Designing a minibinder for a Calx-beta domain-containing protein

A phenylalanine on a loop is the most distinctive residue of this site, which belongs to a Calx-beta domain-containing protein from unclassified Microcoleus. Beside the loop, strands present a mix of nonpolar side chains and glutamates. The structures and binding effects described here all come from computation, and none has been measured.

Target sequence: MAFILSSKEFWVAEGGKVRGAVLRKGDTSLREVVMLSTSARSAKPGVDYQHIEKEIEFLPGERQLDFDIQIYRDNQPEFQEEFAIQLLRVPQTHFGYAGQLEEPNIAIVKILDMDT

Starting binder, a helical protein of 94 residues: QSDKEKLEEFFNYIIENTRELAGMPFSHESKRRLARYGLIDFEEELEEFKKKYGKEYPEAIERLERLYEALKSAYEEDEENFLERMLKEIEKFD

Modelled complex:
């Protein structure tokens, strides 16, 4: 059983949204939780993009859970900026059964400067 | 692997998961929700172990039940300090 992101890379204009998903591969019979979090690179959380730190709970039978991240618009000229989206493993009590992360478990979001 | 060793490994797994959660770089609110998910999963797994091993290994099951109740109580009694209380509770079992 494994969890991945729907893509390793997103290209999103200012004012747009990242539209991604967390996918569960293999056995779907258990309730499972993974953490979805943004991590700063050149883009600033809360200024350039919506920071998230969110538990993603898969109920039995669920294989895909969608998420959005808002990209903010400003009036300043800026270079192409980026941030990361990460899946993180959390402690689980399903003994003898470890949820695993597979690639892509990190995605780079590249923010497009739309001077139009 | 003997059934008794499996029960002891499960016990230690819960201890280590509690420590891991406390040390993760997540917000307090996220840790609170993760702890709740962890207690739900612990209760479910404990019921399965109790059905399977309750007659053969009653002392091991009772010890797991005491751990579950201690962690649940710590979680419920102090929303602000539940992690510190959970860590103190698991120390009592060493």
């Amino acid at each position: 059983m494994a969890f991945i992101l729907s893509s390793k890379e997103f290209w999103v204009a200012e004012g747009g949204k990242v539209r991604g998903a967390v996918l569960r591969k293999g056995d779907t019979s258990l309730r499972e939780v993974v953490m979805l979090s943004t991590s700063a690179r050149s883009a600033k959380p809360g200024v350039d993009y919506q920071h998230i730190e969110k538990e993603i709970e898969f109920l039995p039978g669920e294989r895909q859970l969608d998420f959005d991240i808002q990209i903010y618009r400003d009036n300043q000229p800026e270079f192409q900026e980026e941030f990361a989206i990460q899946l993180l493993r959390v402690p689980q009590t399903h003994f003898g059964y470890a949820g695993q992360l597979e690639e892509p478990n990190i995605a780079i979001v590249k923010i497009l400067d739309m001077d139009t | 692997q003997s059934d008794k060793e499996k029960l002891e490994e499960f016990f230690n797994y819960i201890i280590e998961n509690t420590r891991e959660l406390a040390g993760m770089p997540f917000s307090h609110e996220s840790k609170r929700r993760l702890a709740r998910y962890g207690l739900i999963d612990f209760e479910e797994e404990l019921e399965e172990f109790k059905k399977k091993y309750g007659k053969e290994y009653p002392e091991a099951i009772e010890r797991l039940e005491r751990l579950y109740e201690a962690l649940k109580s710590a979680y419920e009694e102090d929303e602000e300090n539940f992690l510190e209380r959970m860590l103190k509770e698991i120390e009592k079992f060493d």

The binder's first helix lies along the target loop from Pro91 to Phe95. Its second helix and the connecting loop cover the target's strands, and that helix also reaches target Arg31 and Phe95. Every change is made in the binder, and each trial is compared with the best design so far.

What is the expected effect of Y13F and R33N on binding? Binder Tyr13, in the first helix, lies against target Gln92 through Phe95 and hydrogen-bonds to the Gln92 backbone. Binder Arg33, in the second, forms a salt bridge with target Glu55. The pair is expected to enhance binding and is carried forward. Phe13 keeps the loop packing without the hydroxyl, while Asn33 hydrogen-bonds to Glu55. This suggests that a plain ring and a neutral amide suffice here.

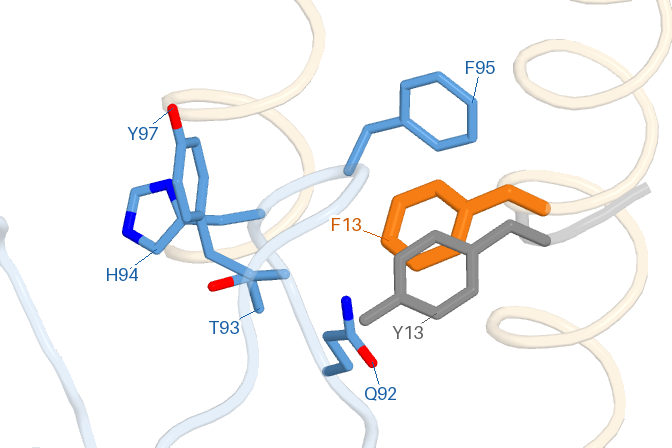
Y13F beside target Gln92 through Phe95, with the old side chain gray, the new one orange and target residues blue. Throughout, dashed lines are the polar contacts of just the one model drawn; the description keeps to bonds found in a majority of the models.

What do F10L and S30A do to binding? Binder Phe10, in the first helix, touches target Phe95, and binder Ser30, in the second, hydrogen-bonds to target Glu53 and Glu55. They are predicted to impair it and are dropped. Leu10 still meets Phe95, but Ala30 only grazes the strands. Losing the serine hydroxyl is a plausible cause, although neither change is tested alone.

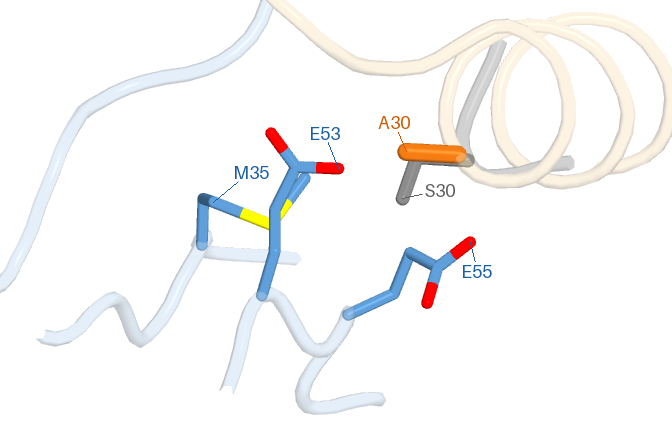
S30A with target Met35, Glu53 and Glu55.

Which direction does binding move with E8K and E48G? Binder Glu8 and Glu48, in the first and second helices, make no lasting contact with the target. Predicted binding stays about flat, and neither change is kept. The replacements also make no lasting contact, which probably explains why the altered charges matter little.

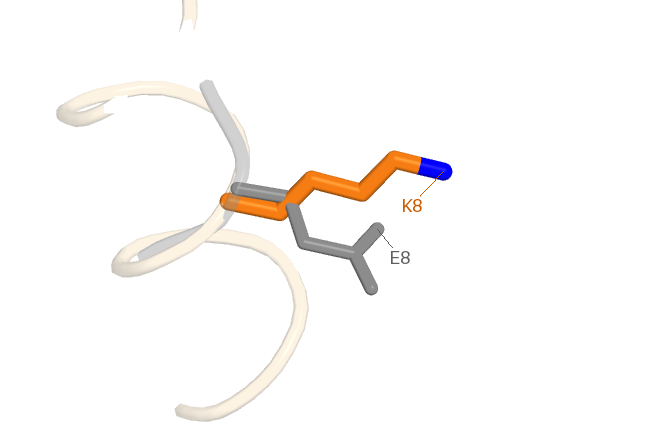
E8K, with no target residue near enough to draw.

How are K6R, F10Q, N17D and E20D expected to affect binding? In the binder's first helix, Lys6 and Phe10 touch target Phe95. Binder Asn17 and Glu20 both touch target Pro91, the former also bonding to the target's Gln92 backbone and the latter pairing with its Arg89. Binding is expected to diminish greatly, so the set is dropped. Gln10 and Asp17 bond to the target's Thr93 backbone, but Phe95 loses much of its cover and Asp20 makes no salt bridge. The new polar contacts seem a poor exchange.

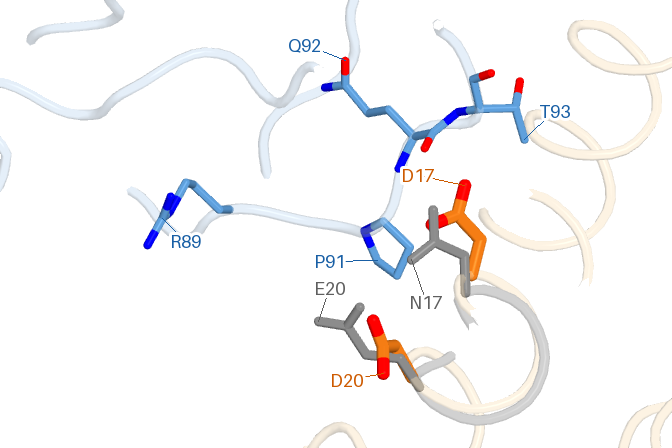
N17D and E20D with target Arg89, Pro91, Gln92 and Thr93.

What about E9L, N17F and Y37I? Binder Glu9, in the first helix, touches target Phe95, and binder Asn17 meets target Pro91 and Gln92. In the second helix, Tyr37 rests on target Val33 and Glu57, hydrogen-bonding to the latter. Together the changes improve predicted binding and are kept. Leu9 and Ile37 retain the packing partners of their predecessors, while Phe17 lies against target Pro91 and Thr93. Aromatic rings often pack well on proline, which may contribute to the gain.

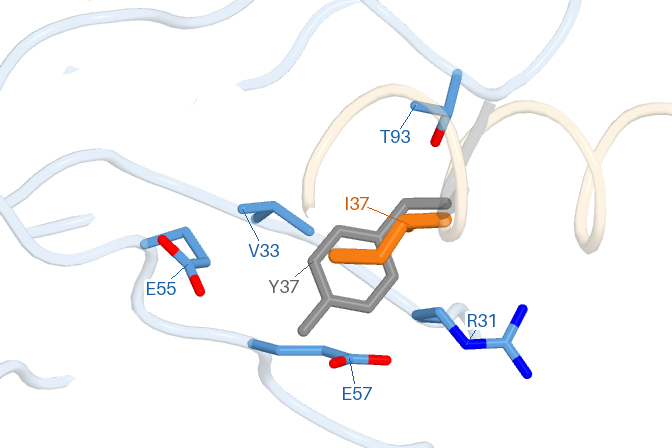
Y37I with target Arg31, Val33, Glu55, Glu57 and Thr93.

Which way does binding go with F10M, R36E and I40E? Binder Phe10 touches target Phe95. In the second helix, Arg36 pairs with target Glu57 and Ile40 hardly reaches target Arg31. Modelled binding moves downward, and the set is discarded. Met10 still touches Phe95, but Glu36 loses the target. Glu40 pairs with Arg31 as binder Glu44 lets go of it, so that bridge may be merely a swap, leaving the loss at Glu57 uncompensated.

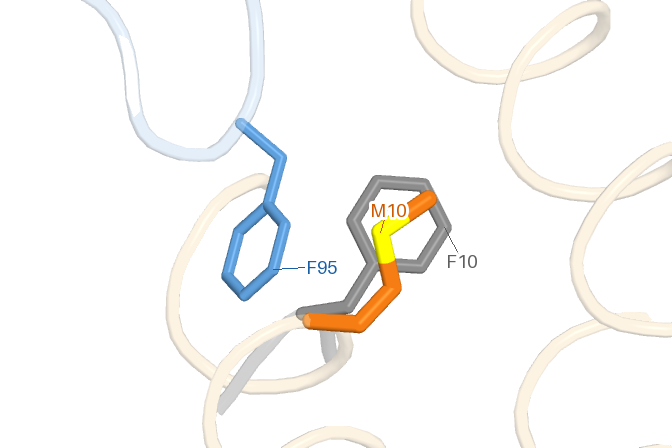
F10M with target Phe95.

What effect should L9I, F26V, D41E and F49W have? Binder Leu9 and Phe49 meet target Phe95 from the first and second helices, and Phe26, in the connecting loop, covers target Met35 and Val90. Binder Asp41, in the second helix, pairs with target Arg31 and hydrogen-bonds to target Thr93 and His94. They are expected to diminish binding sharply and are dropped. Ile9 and Trp49 still touch Phe95, but Val26 loses Val90, and Glu41 gives up the salt bridge and His94 while bonding to target Gln92 and the Thr93 backbone. Side-chain length may matter at both places.

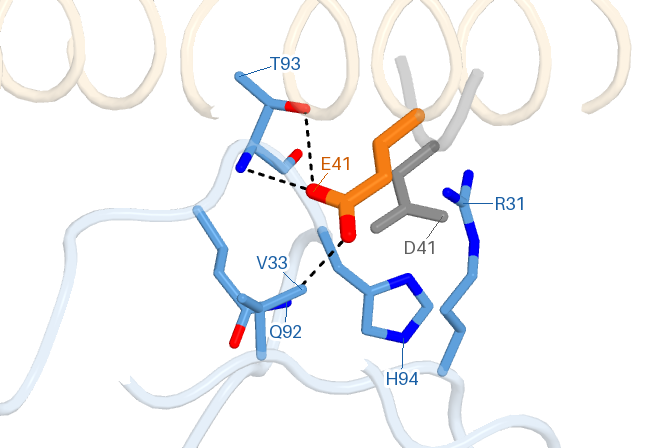
D41E with target Arg31, Val33, Gln92, Thr93 and His94.

How does binding fare with L9E, E45Q, E77K and I90V? Binder Leu9 rests on target Phe95, which Glu45 in the second helix only brushes. Binder Glu77 and Ile90, in the third and fourth helices, have no stable target contact. Predicted binding improves, and all four changes are carried forward. Glu9 still touches Phe95, and the two distant positions remain out of contact. Gln45 packs against target His94 and bonds to the backbone of target Thr93 and Phe95. Unlike a carboxylate, its amide can donate hydrogen bonds, making it a likely but unproven contributor.

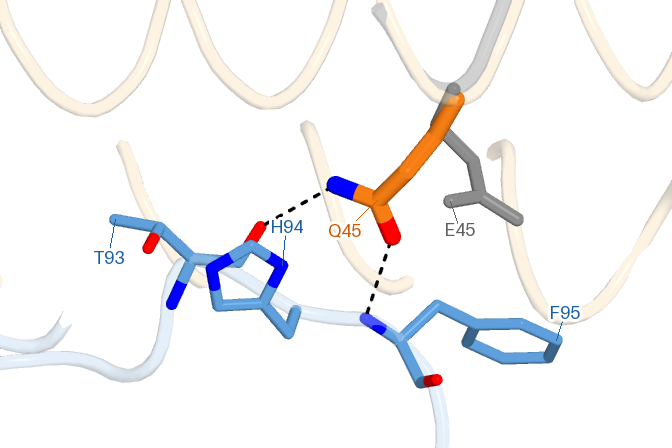
E45Q with target Thr93, His94 and Phe95.

Where does binding move with F10L and F13I? Binder Phe10 touches target Phe95, and binder Phe13 spans target Gln92 through Phe95. Computed binding stays roughly level, so both phenylalanines remain. Leu10 scarcely reaches Phe95, and Ile13 keeps the loop contacts except His94. Smaller nonpolar side chains appear tolerable here, though they offer no evident advantage.

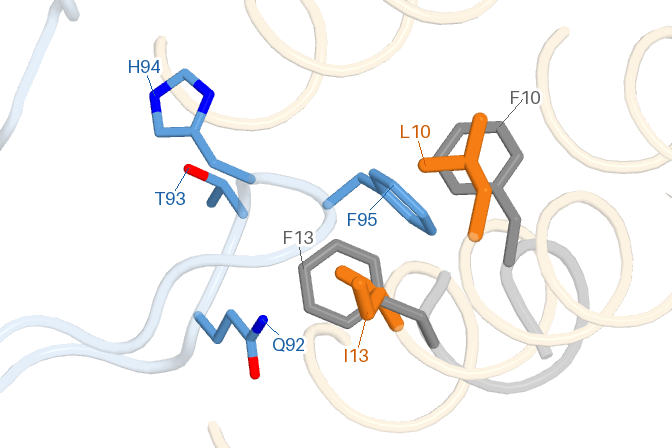
F13I and F10L with target Gln92 through Phe95.

What is the expected effect of F13Y, S30T and N33R? Binder Phe13 lines the target loop, while binder Ser30 and Asn33 hydrogen-bond to target Glu53 and Glu55, respectively. Binding is expected to weaken greatly, and none is kept. Tyr13 bonds to the backbone of target Gln92 and His94 but leaves Thr93. Thr30 retains the Glu53 bond and touches target Met35, and Arg33 pairs with Glu55. Packing is also lost elsewhere, suggesting that the added polar contacts come at the cost of fit.

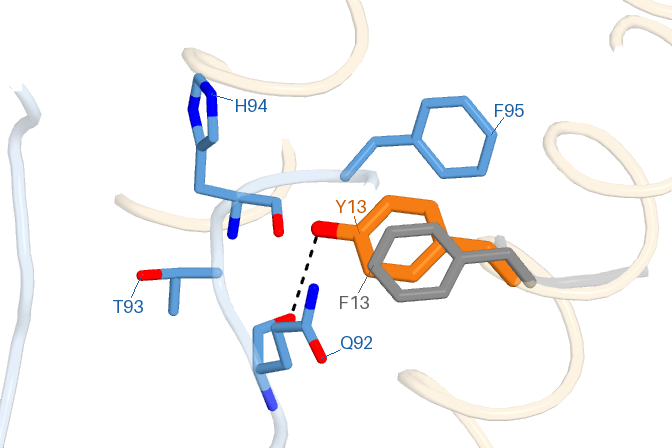
F13Y with target Gln92 through Phe95.

What do L21A, S27R and E44T do to binding? Binder Leu21, in the first helix, touches target Pro91. Ser27, in the connecting loop, bonds to target Glu53 through both backbone and side chain, and binder Glu44 pairs with target Arg31. They impair predicted binding and are set aside. Arg27 adds a salt bridge to Glu53, but Ala21 hardly reaches Pro91 and Thr44 loses the target. Those losses probably outweigh the new bridge.

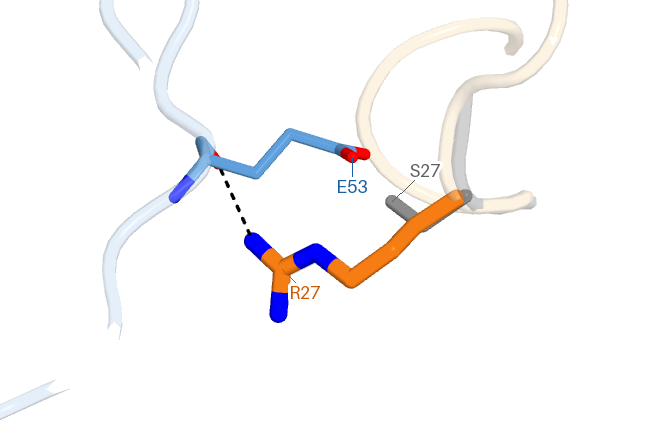
S27R with target Glu53.

Which direction does binding take with E9Q, F10Y, F42W and E44K? Binder Glu9 and Phe10 touch target Phe95. In the second helix, Phe42 rests on target Thr93 and Glu44 pairs with target Arg31. The predicted direction is downward, so the best design so far stands. Gln9 and Tyr10 keep their Phe95 contacts, but Trp42 only skims Thr93 and Lys44 has no stable partner. A positive charge near Arg31 and a poorly fitting larger ring could both contribute.

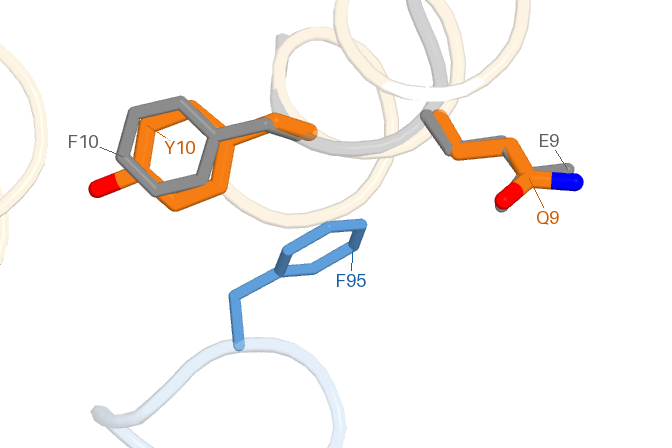
E9Q and F10Y with target Phe95.

How are F13L, E20F and L34F expected to affect binding? Binder Phe13 lines the target loop, binder Glu20 touches target Pro91, and Leu34, in the second helix, sits against target Val33 and Val90. Binding is expected to diminish severely, and the set is dropped. The binder cannot be placed reliably, so its new contacts are unknown. Crowding by the larger side chains at positions 20 and 34 is one possibility.

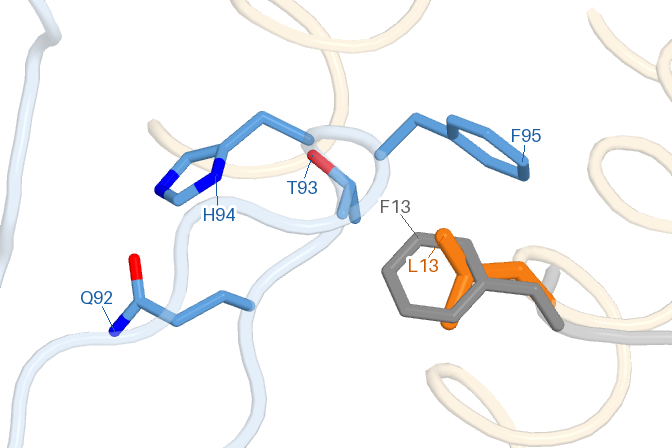
F13L with target Gln92 through Phe95.

What about E9L and E20V? Binder Glu9 touches target Phe95, and binder Glu20 touches target Pro91. The pair greatly impairs modelled binding and is discarded. Both replacements keep those partners, and binder Leu34 loses target Val33, which hardly explains so large a drop. Leu9 appears in an earlier best design, so suspicion leans toward Val20, whose branched side chain is generally less suited to a helix.

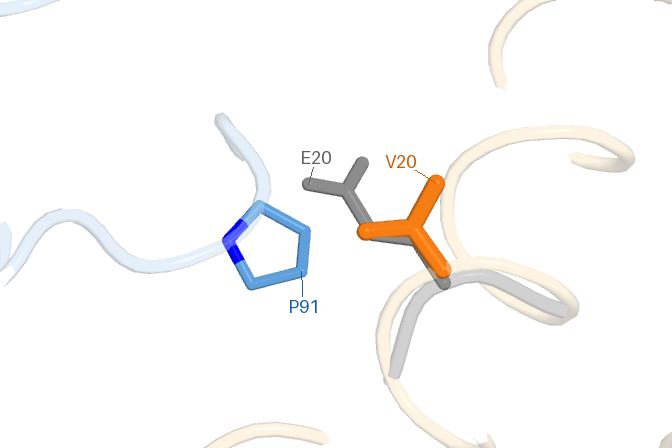
E20V with target Pro91.

Which way does binding move with N33R, I37Y, F49L and E89V? Binder Asn33 bonds to target Glu55, binder Ile37 covers target Val33 and Glu57, and binder Phe49 meets target Phe95. Glu89, in the binder's fourth helix, has no lasting target contact. Predicted binding moves downward, and none is kept. Arg33 pairs with Glu55, Tyr37 adds contact with target Arg31, and Val89 stays out of contact. Leu49 loses Phe95, however, and binder Glu44 loses its bridge to Arg31, which may outweigh the additions.

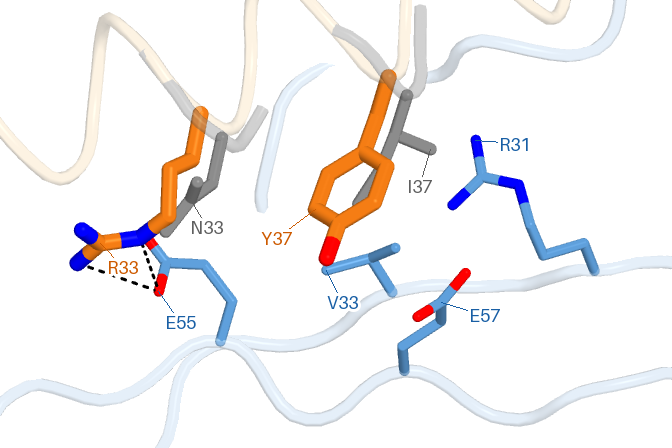
I37Y and N33R with target Arg31, Val33, Glu55 and Glu57.

What effect should S27N, G38L and I40Q have? Binder Ser27 bonds to target Glu53, while Gly38 and Ile40, in the second helix, lightly brush target Thr93 and Arg31, respectively. They are expected to weaken binding greatly and are dropped. No dependable model of the complex emerges, so contacts cannot explain the result. The space beside the glycine may be too small for leucine.

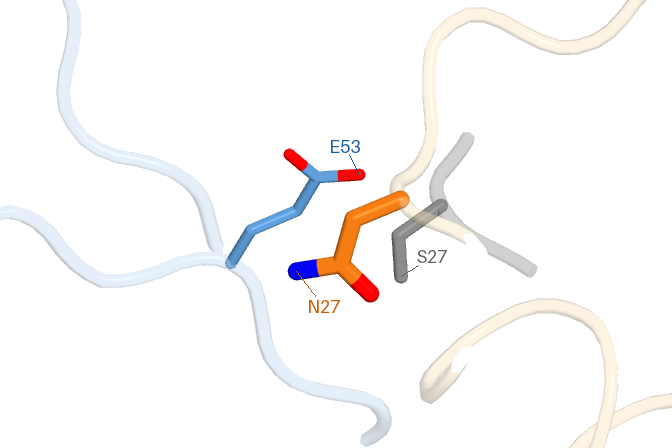
S27N with target Glu53.

How does binding fare with F17I, E20W and F42N? Binder Phe17 covers target Pro91 and Thr93, with binder Glu20 also on the proline and binder Phe42 on the threonine. Predicted binding is badly impaired, and the set is discarded. The binder's placement is too uncertain to assign new contacts. Removing two rings from the target loop while adding bulk nearby may spoil the fit.

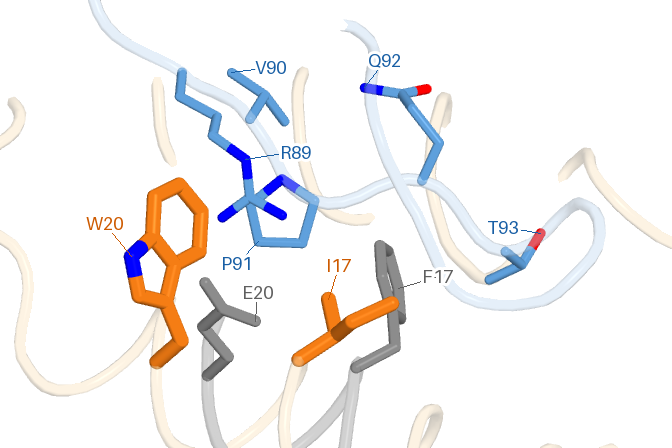
F17I and E20W with target Arg89 through Thr93.

The best design overall comes from the eighth trial and carries Y13F, N17F, R33N, Y37I, E45Q, E77K and I90V, with position 9 back at glutamate. It is predicted to bind far better than the starting design, and its interface is modelled with confidence.

Final sequence: QSDKEKLEEFFNFIIEFTRELAGMPFSHESKRNLARIGLIDFEEQLEEFKKKYGKEYPEAIERLERLYEALKSAYEKDEENFLERMLKEVEKFD

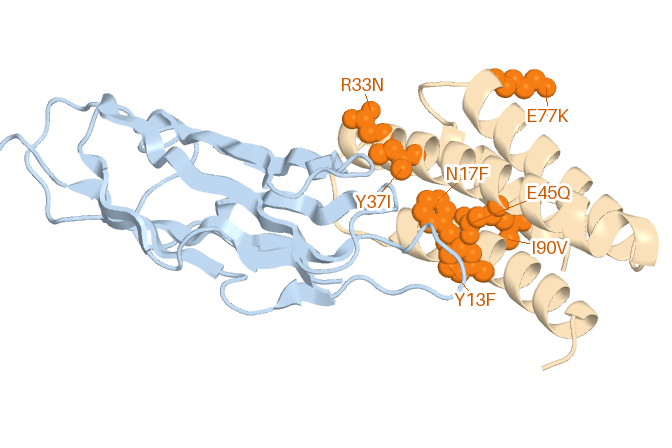
The whole final complex, with the target pale blue, the binder pale orange and side chains that differ from the start as orange spheres.

The predictions favor a binder that surrounds the target's Pro91 to Phe95 loop with mostly nonpolar side chains. Binder Phe10, Phe13 and Phe49 gather around Phe95, while binder Phe17, Leu21 and Phe42 cover Pro91 and Thr93 between them. Smaller nonpolar residues are tolerated at positions 10 and 13, and glutamine at 45 supplies hydrogen bonds to the loop's backbone.

Over the strands, the predictions favor nonpolar packing from binder Phe26, Leu34 and Ile37, with small neutral hydrogen-bond donors at 27, 30 and 33 facing target Glu53 and Glu55. Binder Asp41 and Glu44 provide negative charge for target Arg31.

Because changes always come in groups, the warnings are inferences. The predictions argue against replacing binder Glu20 or Ser30, restoring arginine at 33, removing the acid at 44, or adding bulk at 34, 38, 41 or 42. A new salt bridge or hydrogen bond is no assurance of better predicted binding when existing packing is lost along the way.